The target was a RusA family crossover junction endodeoxyribonuclease from Bacteroidota, possibly a single domain of the protein.

Target sequence: MLTETIYGVIPSKSNSYTVGRVNGHPCIVKSNEMKRYERSFIKQCTIYKNRNISTPFRLIVDVYYPDSTHDLDNSLKGLLDNLQYCGAISNDNLCVEIVARRHYDRYEPRVQFCIEELNEQKQLFY

Starting minibinder sequence: SQAEAEAQEIIRLTKILIVLEEEDSPDKEKLEAAKQSYRDKILKLYPENKRRFPNYVSESVIQLLSHFPPSLQQ

A model of the two together, with the target as the first chain:
Amino acid sequence: MLTETIYGVIPSKSNSYTVGRVNGHPCIVKSNEMKRYERSFIKQCTIYKNRNISTPFRLIVDVYYPDSTHDLDNSLKGLLDNLQYCGAISNDNLCVEIVARRHYDRYEPRVQFCIEELNEQKQLFY
Amino acid sequence: SQAEAEAQEIIRLTKILIVLEEEDSPDKEKLEAAKQSYRDKILKLYPENKRRFPNYVSESVIQLLSHFPPSLQQ
């Protein structure tokens, strides 16, 4: 399995959305912070981009935050959304297991992950 | 190997430059100086090493550099 590294600070859930307007109506839209992160993510993701993983999969991830104010669980949904957005996975509901660790790195905040596809042999029952 | 380590360094530097290109900073001069420092580091490493990389790393580097001016791709 190959490990992908995505540099930058993944936005918190509270910083990912804001109130905007669509056709003159108020609605919830992605924040500028989340849009910047997504543009960066898509450009950085080269190993897994467009793999269109369509089997059940396991996500193994290490998140490096710049300080201790960040919640790991808020980052996991954002990561899966970006993986779907860049075409690495077909749908985040295929994720059957996440192994996640929180780390600290003031100078190089980043996410490191690999994706393990689960094949039919691994799903056999006795 | 040293070639794989240098390729990973080019990938790292290029990805950090991508983050800086998307950054919104009140100190634009400091941000531009940081971007240029990373461009210079990439340019020192990439031309000397572009033929030694494993295929998957070469494709990743080529894809990453496609987001920058052609001078970084030579």

Every gain, loss or lack of change described here is a computational estimate, as is every structure, and none was measured.

The first candidate carried L43K, in the binder's second helix, and outperformed the starting design in silico. Neither the original Leu43 nor the new Lys43 made lasting contact with the target, so the contacts did not explain the gain. Replacing a hydrophobic side chain with a charged one can suit a position that faces solvent, but that was only a possibility here. The candidate became the current lead.

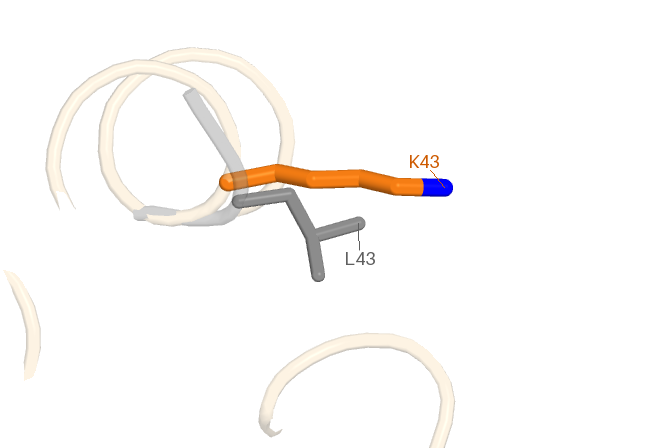
L43K, with no target residue near enough to draw; in the close-ups, the old side chain is gray, the new one orange and any target residues blue. Throughout, dashed lines are the polar contacts of just the one model drawn; some don't hold up in repeat predictions, and the text doesn't count them.

S58N, in a binder loop, left predicted binding about where it was. Ser58 had no stable partner on the target, and the somewhat larger, still polar asparagine found none either. The current lead kept its serine.

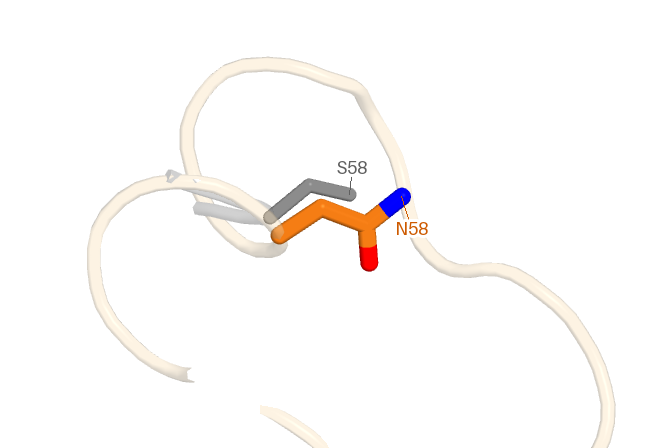
The S58N change, with no target residue within drawing range.

With V57I, in the same loop, the binder performed on a par with the current lead in silico. Isoleucine added one carbon to a branched hydrophobic side chain, and neither residue engaged the target. Elsewhere, the salt bridge between binder Asp24 and target Arg36 disappeared without evident cost, suggesting that this charge pair was dispensable. The change was not kept.

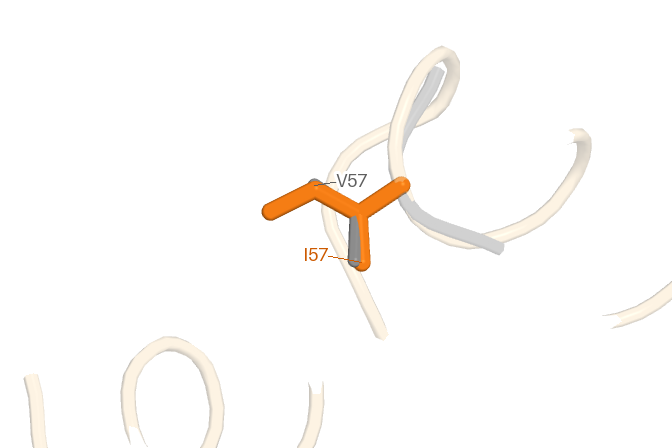
Close-up of V57I, which has no target residue close enough to be shown.

V61I made the same substitution in the binder's third helix and was also predicted to be neutral. Like the valine before it, Ile61 formed no persistent contact with the target, so its extra bulk added nothing to the interface. Val61 stayed.

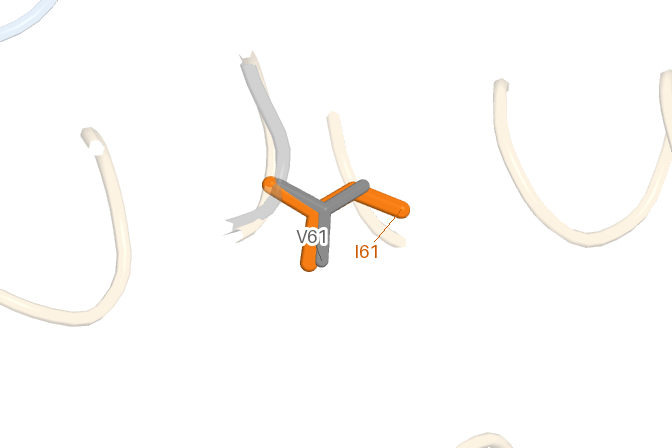
The site of V61I, without any target residue nearby to draw.

The candidate with H67E, further along the third helix, was predicted to bind much more weakly than the current lead. Binder His67 had rested against target Lys43. A glutamate might seem a natural partner for lysine, yet Glu67 made no consistent contact with the target.

Other contacts along the helix changed too. Binder Ser60 lost its hydrogen bond to target Thr46, binder Gln63 no longer lay against that threonine, and binder Leu64 came away from target Gln44. Binder Ile62 met Thr46 instead. This pattern suggested that the helix sat differently on the target, so the penalty may have reflected more than one lost side-chain contact. The change was discarded.

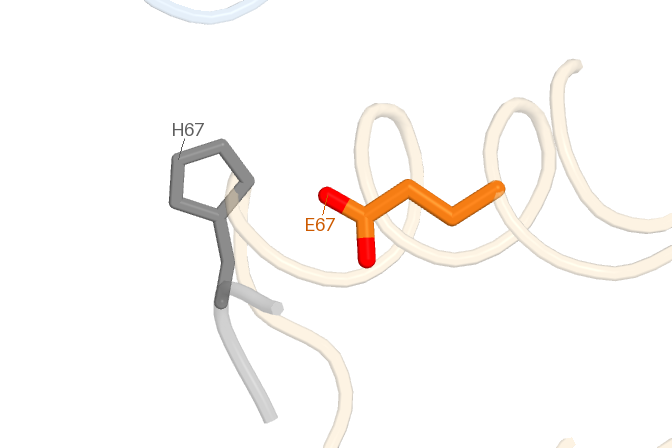
H67E, with the old binder overlaid on the new pose and no target residue close enough to draw.

Q63T, also in the third helix, was expected to give neither a stronger nor a weaker binder. In the current lead, Gln63 lay against target Thr46 and hydrogen-bonded to target Lys49. The shorter threonine preserved the packing but not the hydrogen bond. Meanwhile, binder His67 gained a hydrogen bond to the backbone of target Lys43, and the salt bridge from binder Asp24 to target Arg36 was lost. These differences may have offset one another, or each may have mattered little. Gln63 was retained.

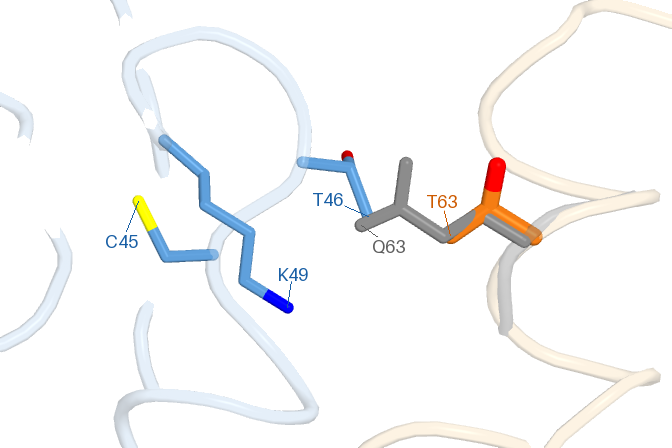
Q63T beside target Cys45, Thr46 and Lys49.

N49L, in the binder's second helix, was predicted to bind more tightly than the current lead. Neither Asn49 nor Leu49 held a contact with the target, leaving no direct explanation at the interface. Leucine generally favors a helix more than asparagine does, so the change may have steadied the binder's own fold. This candidate became the current lead, now carrying both L43K and N49L.

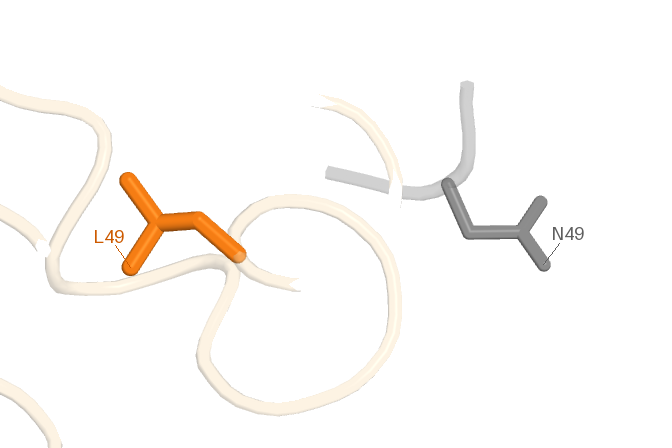
N49L, shown with the old binder superimposed on the new pose; no target residue lies near enough to appear.

Q73N, in the loop at the binder's C-terminal end, made no appreciable difference in silico. It shortened an amide side chain by one carbon at a position that had no regular contact with the target before or after. The current lead was unchanged.

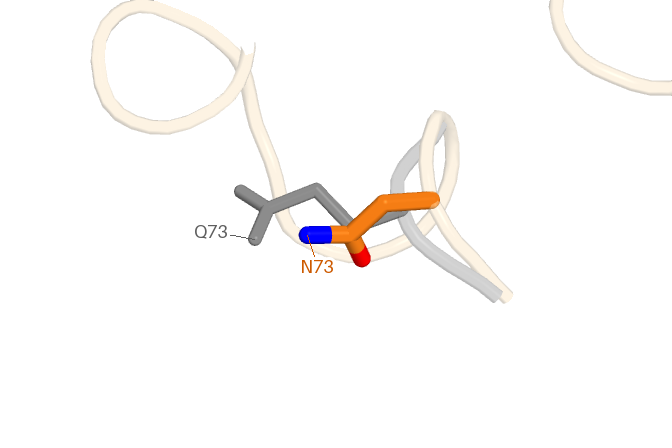
The Q73N change, with no target residue in range to be drawn.

E22R, in the binder's first helix, underperformed the current lead by a wide margin in silico. Glu22 had packed against Arg39 and Ser40 on a target helix and formed salt bridges with target Arg39 and Lys43. Arg22 kept none of these contacts. The binder shifted to a different pose, and its Asp24 lost touch with target Arg36. The likely cause was the charge reversal, which placed a positive side chain where a negative one had complemented a basic patch. The change was rejected.

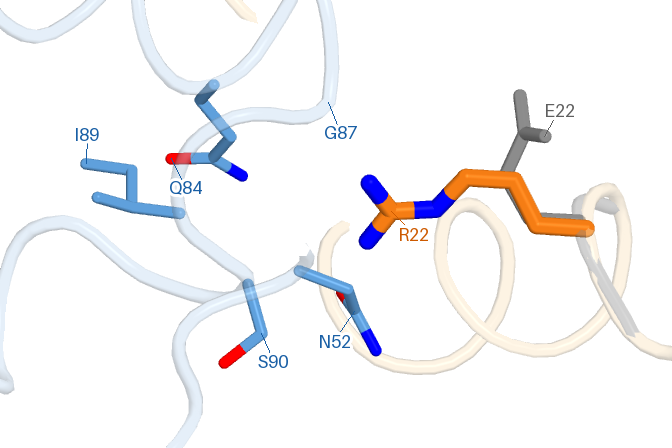
E22R, with the old binder overlaid on the new pose and target Asn52, Gln84, Gly87, Ile89 and Ser90 drawn.

The K15M candidate, also altered in the first helix, was expected to be a far weaker binder. Lys15 had done several jobs. Its amino group formed a salt bridge with target Glu4 and hydrogen bonds to the backbone of target Thr5 and Gln44, while the side chain also packed against target Tyr7 and Gln44. With methionine, the complex could not be modelled with confidence, so no new contacts could be assigned. Methionine offers a long, flexible chain but has no charge and no side-chain hydrogen-bond donor, which suggested that packing alone was insufficient here. Lys15 remained.

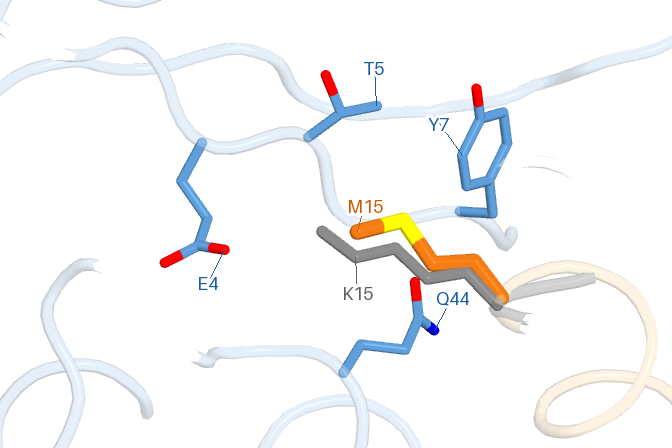
K15M, with the variant placed on the earlier design's pose, near target Glu4, Thr5, Tyr7 and Gln44.

H67E was then tried on the current lead, which by now included N49L, and it was predicted to bind about as tightly as that lead. This time Glu67 packed against target Lys43 as the histidine had, though it formed no salt bridge. Binder Ile16 also picked up a contact with target Glu108. The earlier penalty was therefore not an inherent cost of glutamate at this position. Leu49 may have made the binder more tolerant, or the earlier pose may have reflected variability in the prediction. The change was not adopted.

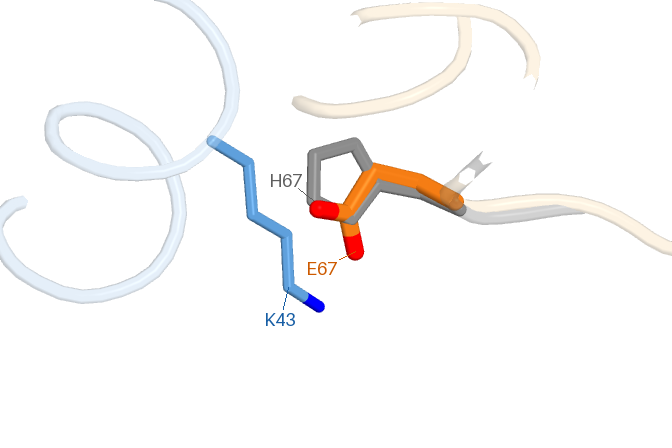
H67E next to target Lys43.

H67L likewise matched the current lead in silico. Leucine took over the histidine's contact with target Lys43, plausibly because the hydrocarbon portion of a lysine can accommodate a nonpolar neighbor. The added hydrophobicity brought no predicted benefit, and His67 stayed.

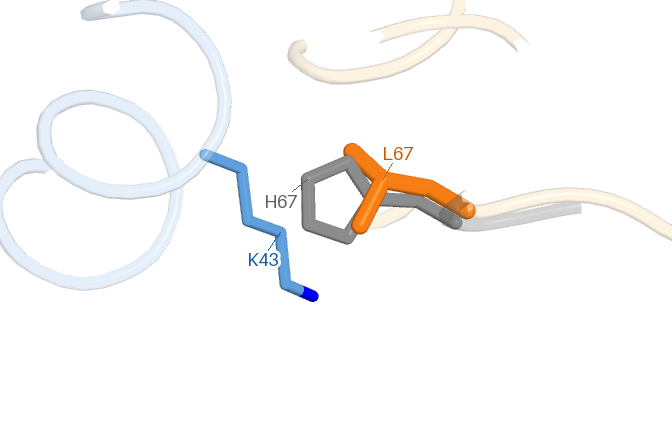
H67L alongside target Lys43.

For H67N, predicted binding was again essentially unchanged. The small, polar asparagine also lay against target Lys43. On this lead, then, acidic, hydrophobic and neutral polar replacements all preserved the contact, implying that it required little specific chemistry. The current lead stood.

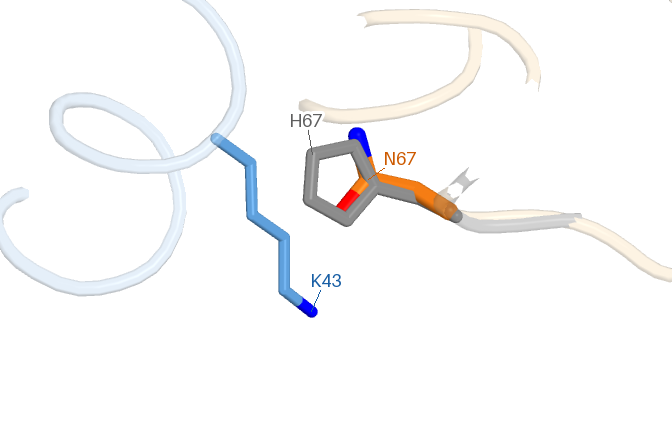
H67N and the neighboring target Lys43.

K15E was predicted to bind far more weakly than the current lead. No reliable pose emerged in place of the one in which binder Lys15 paired with target Glu4, bonded to the backbone of target Thr5 and Gln44, and lay against target Tyr7. A carboxylate would be expected to repel Glu4 and could not donate hydrogen bonds to backbone carbonyls. Since uncharged methionine had also been costly, the simplest inference was that the site needed lysine's positive, hydrogen-donating tip. The change was dropped.

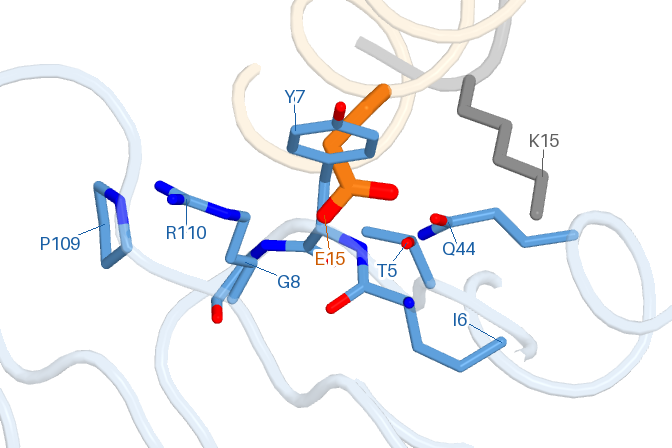
K15E, with the variant placed on the earlier design's pose, among target Thr5, Ile6, Tyr7, Gly8, Gln44, Pro109 and Arg110.

E22K severely underperformed the current lead in silico. Binder Glu22 had bridged target Arg39 and Lys43, whereas the lysine variant could not be placed on the target with confidence. Both positive replacements had now carried large penalties, consistent with lost salt bridges and repulsion from the basic patch. No neutral residue was tried here, so those two effects could not be separated. Glu22 was kept.

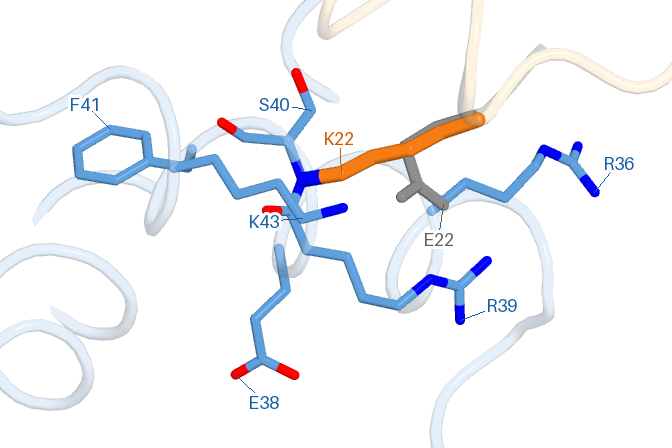
E22K, with the variant placed on the earlier design's pose, near target Arg36, Glu38, Arg39, Ser40, Phe41 and Lys43.

I16M, in the first helix, was expected to bind about as well as the current lead. Ile16 had packed against Tyr7 on a target strand, and Met16 did the same. The aromatic ring apparently accepted either a branched or a flexible hydrophobic partner. The change was not carried forward.

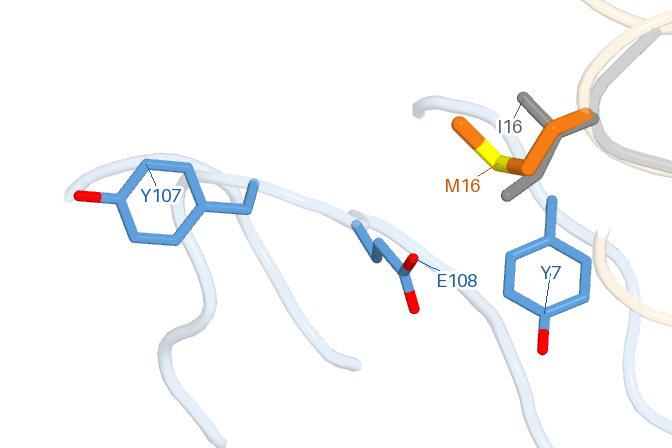
I16M with target Tyr7, Tyr107 and Glu108.

S60A, in the third helix, had no clear effect on predicted binding. Removing the hydroxyl ended the hydrogen bond from binder Ser60 to target Thr46, but alanine still packed against that residue, and binder Gln63 gained a hydrogen bond to target Lys49. The serine's bond thus seemed either minor or readily compensated. The current lead kept Ser60.

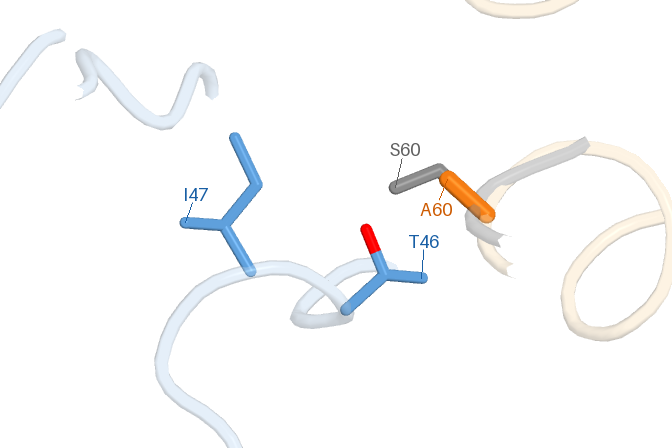
S60A beside target Thr46 and Ile47.

The best design overall carried L43K and N49L. It had a confidently modelled interface and was predicted to bind much more tightly than the starting design, although neither changed residue made lasting contact with the target.

Final sequence: SQAEAEAQEIIRLTKILIVLEEEDSPDKEKLEAAKQSYRDKIKKLYPELKRRFPNYVSESVIQLLSHFPPSLQQ

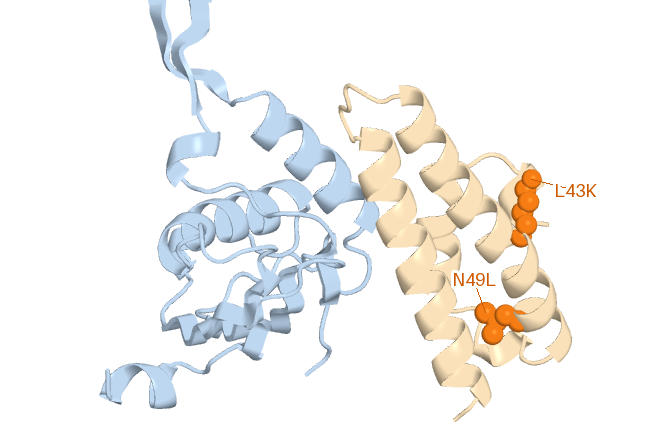
The whole final complex, with the target in pale blue, the binder in pale orange and the side chains that differ from the start as orange spheres.

For this target, the predictions favored a binder anchored by two oppositely charged residues on its first helix. Position 15 called for lysine, reaching target Glu4 and the backbone of target Thr5 and Gln44. Position 22 called for an acidic side chain, here glutamate, facing target Arg39 and Lys43. Methionine or glutamate at 15 and a positive charge at 22 were the clearest things to avoid.

Around these anchors, the models placed hydrophobic binder residues at 16 and 19 against target Tyr7, with isoleucine or methionine serving at 16. Binder Ile18 lay against target Ser40, Lys43 and Gln44, and binder Arg12 packed on Tyr7 and paired with target Glu108. Positions 12, 18 and 19 were never varied, so their preferences remained untested.

The third helix covered target Lys43, Gln44 and Thr46 through binder positions 60, 63, 64 and 67, and was more permissive where tested. Serine or alanine served at 60, glutamine or threonine at 63, and several chemistries at 67, although glutamate there was costly before N49L was present. Away from the contact surface, the predictions favored lysine at binder position 43 and leucine at 49, in the second helix.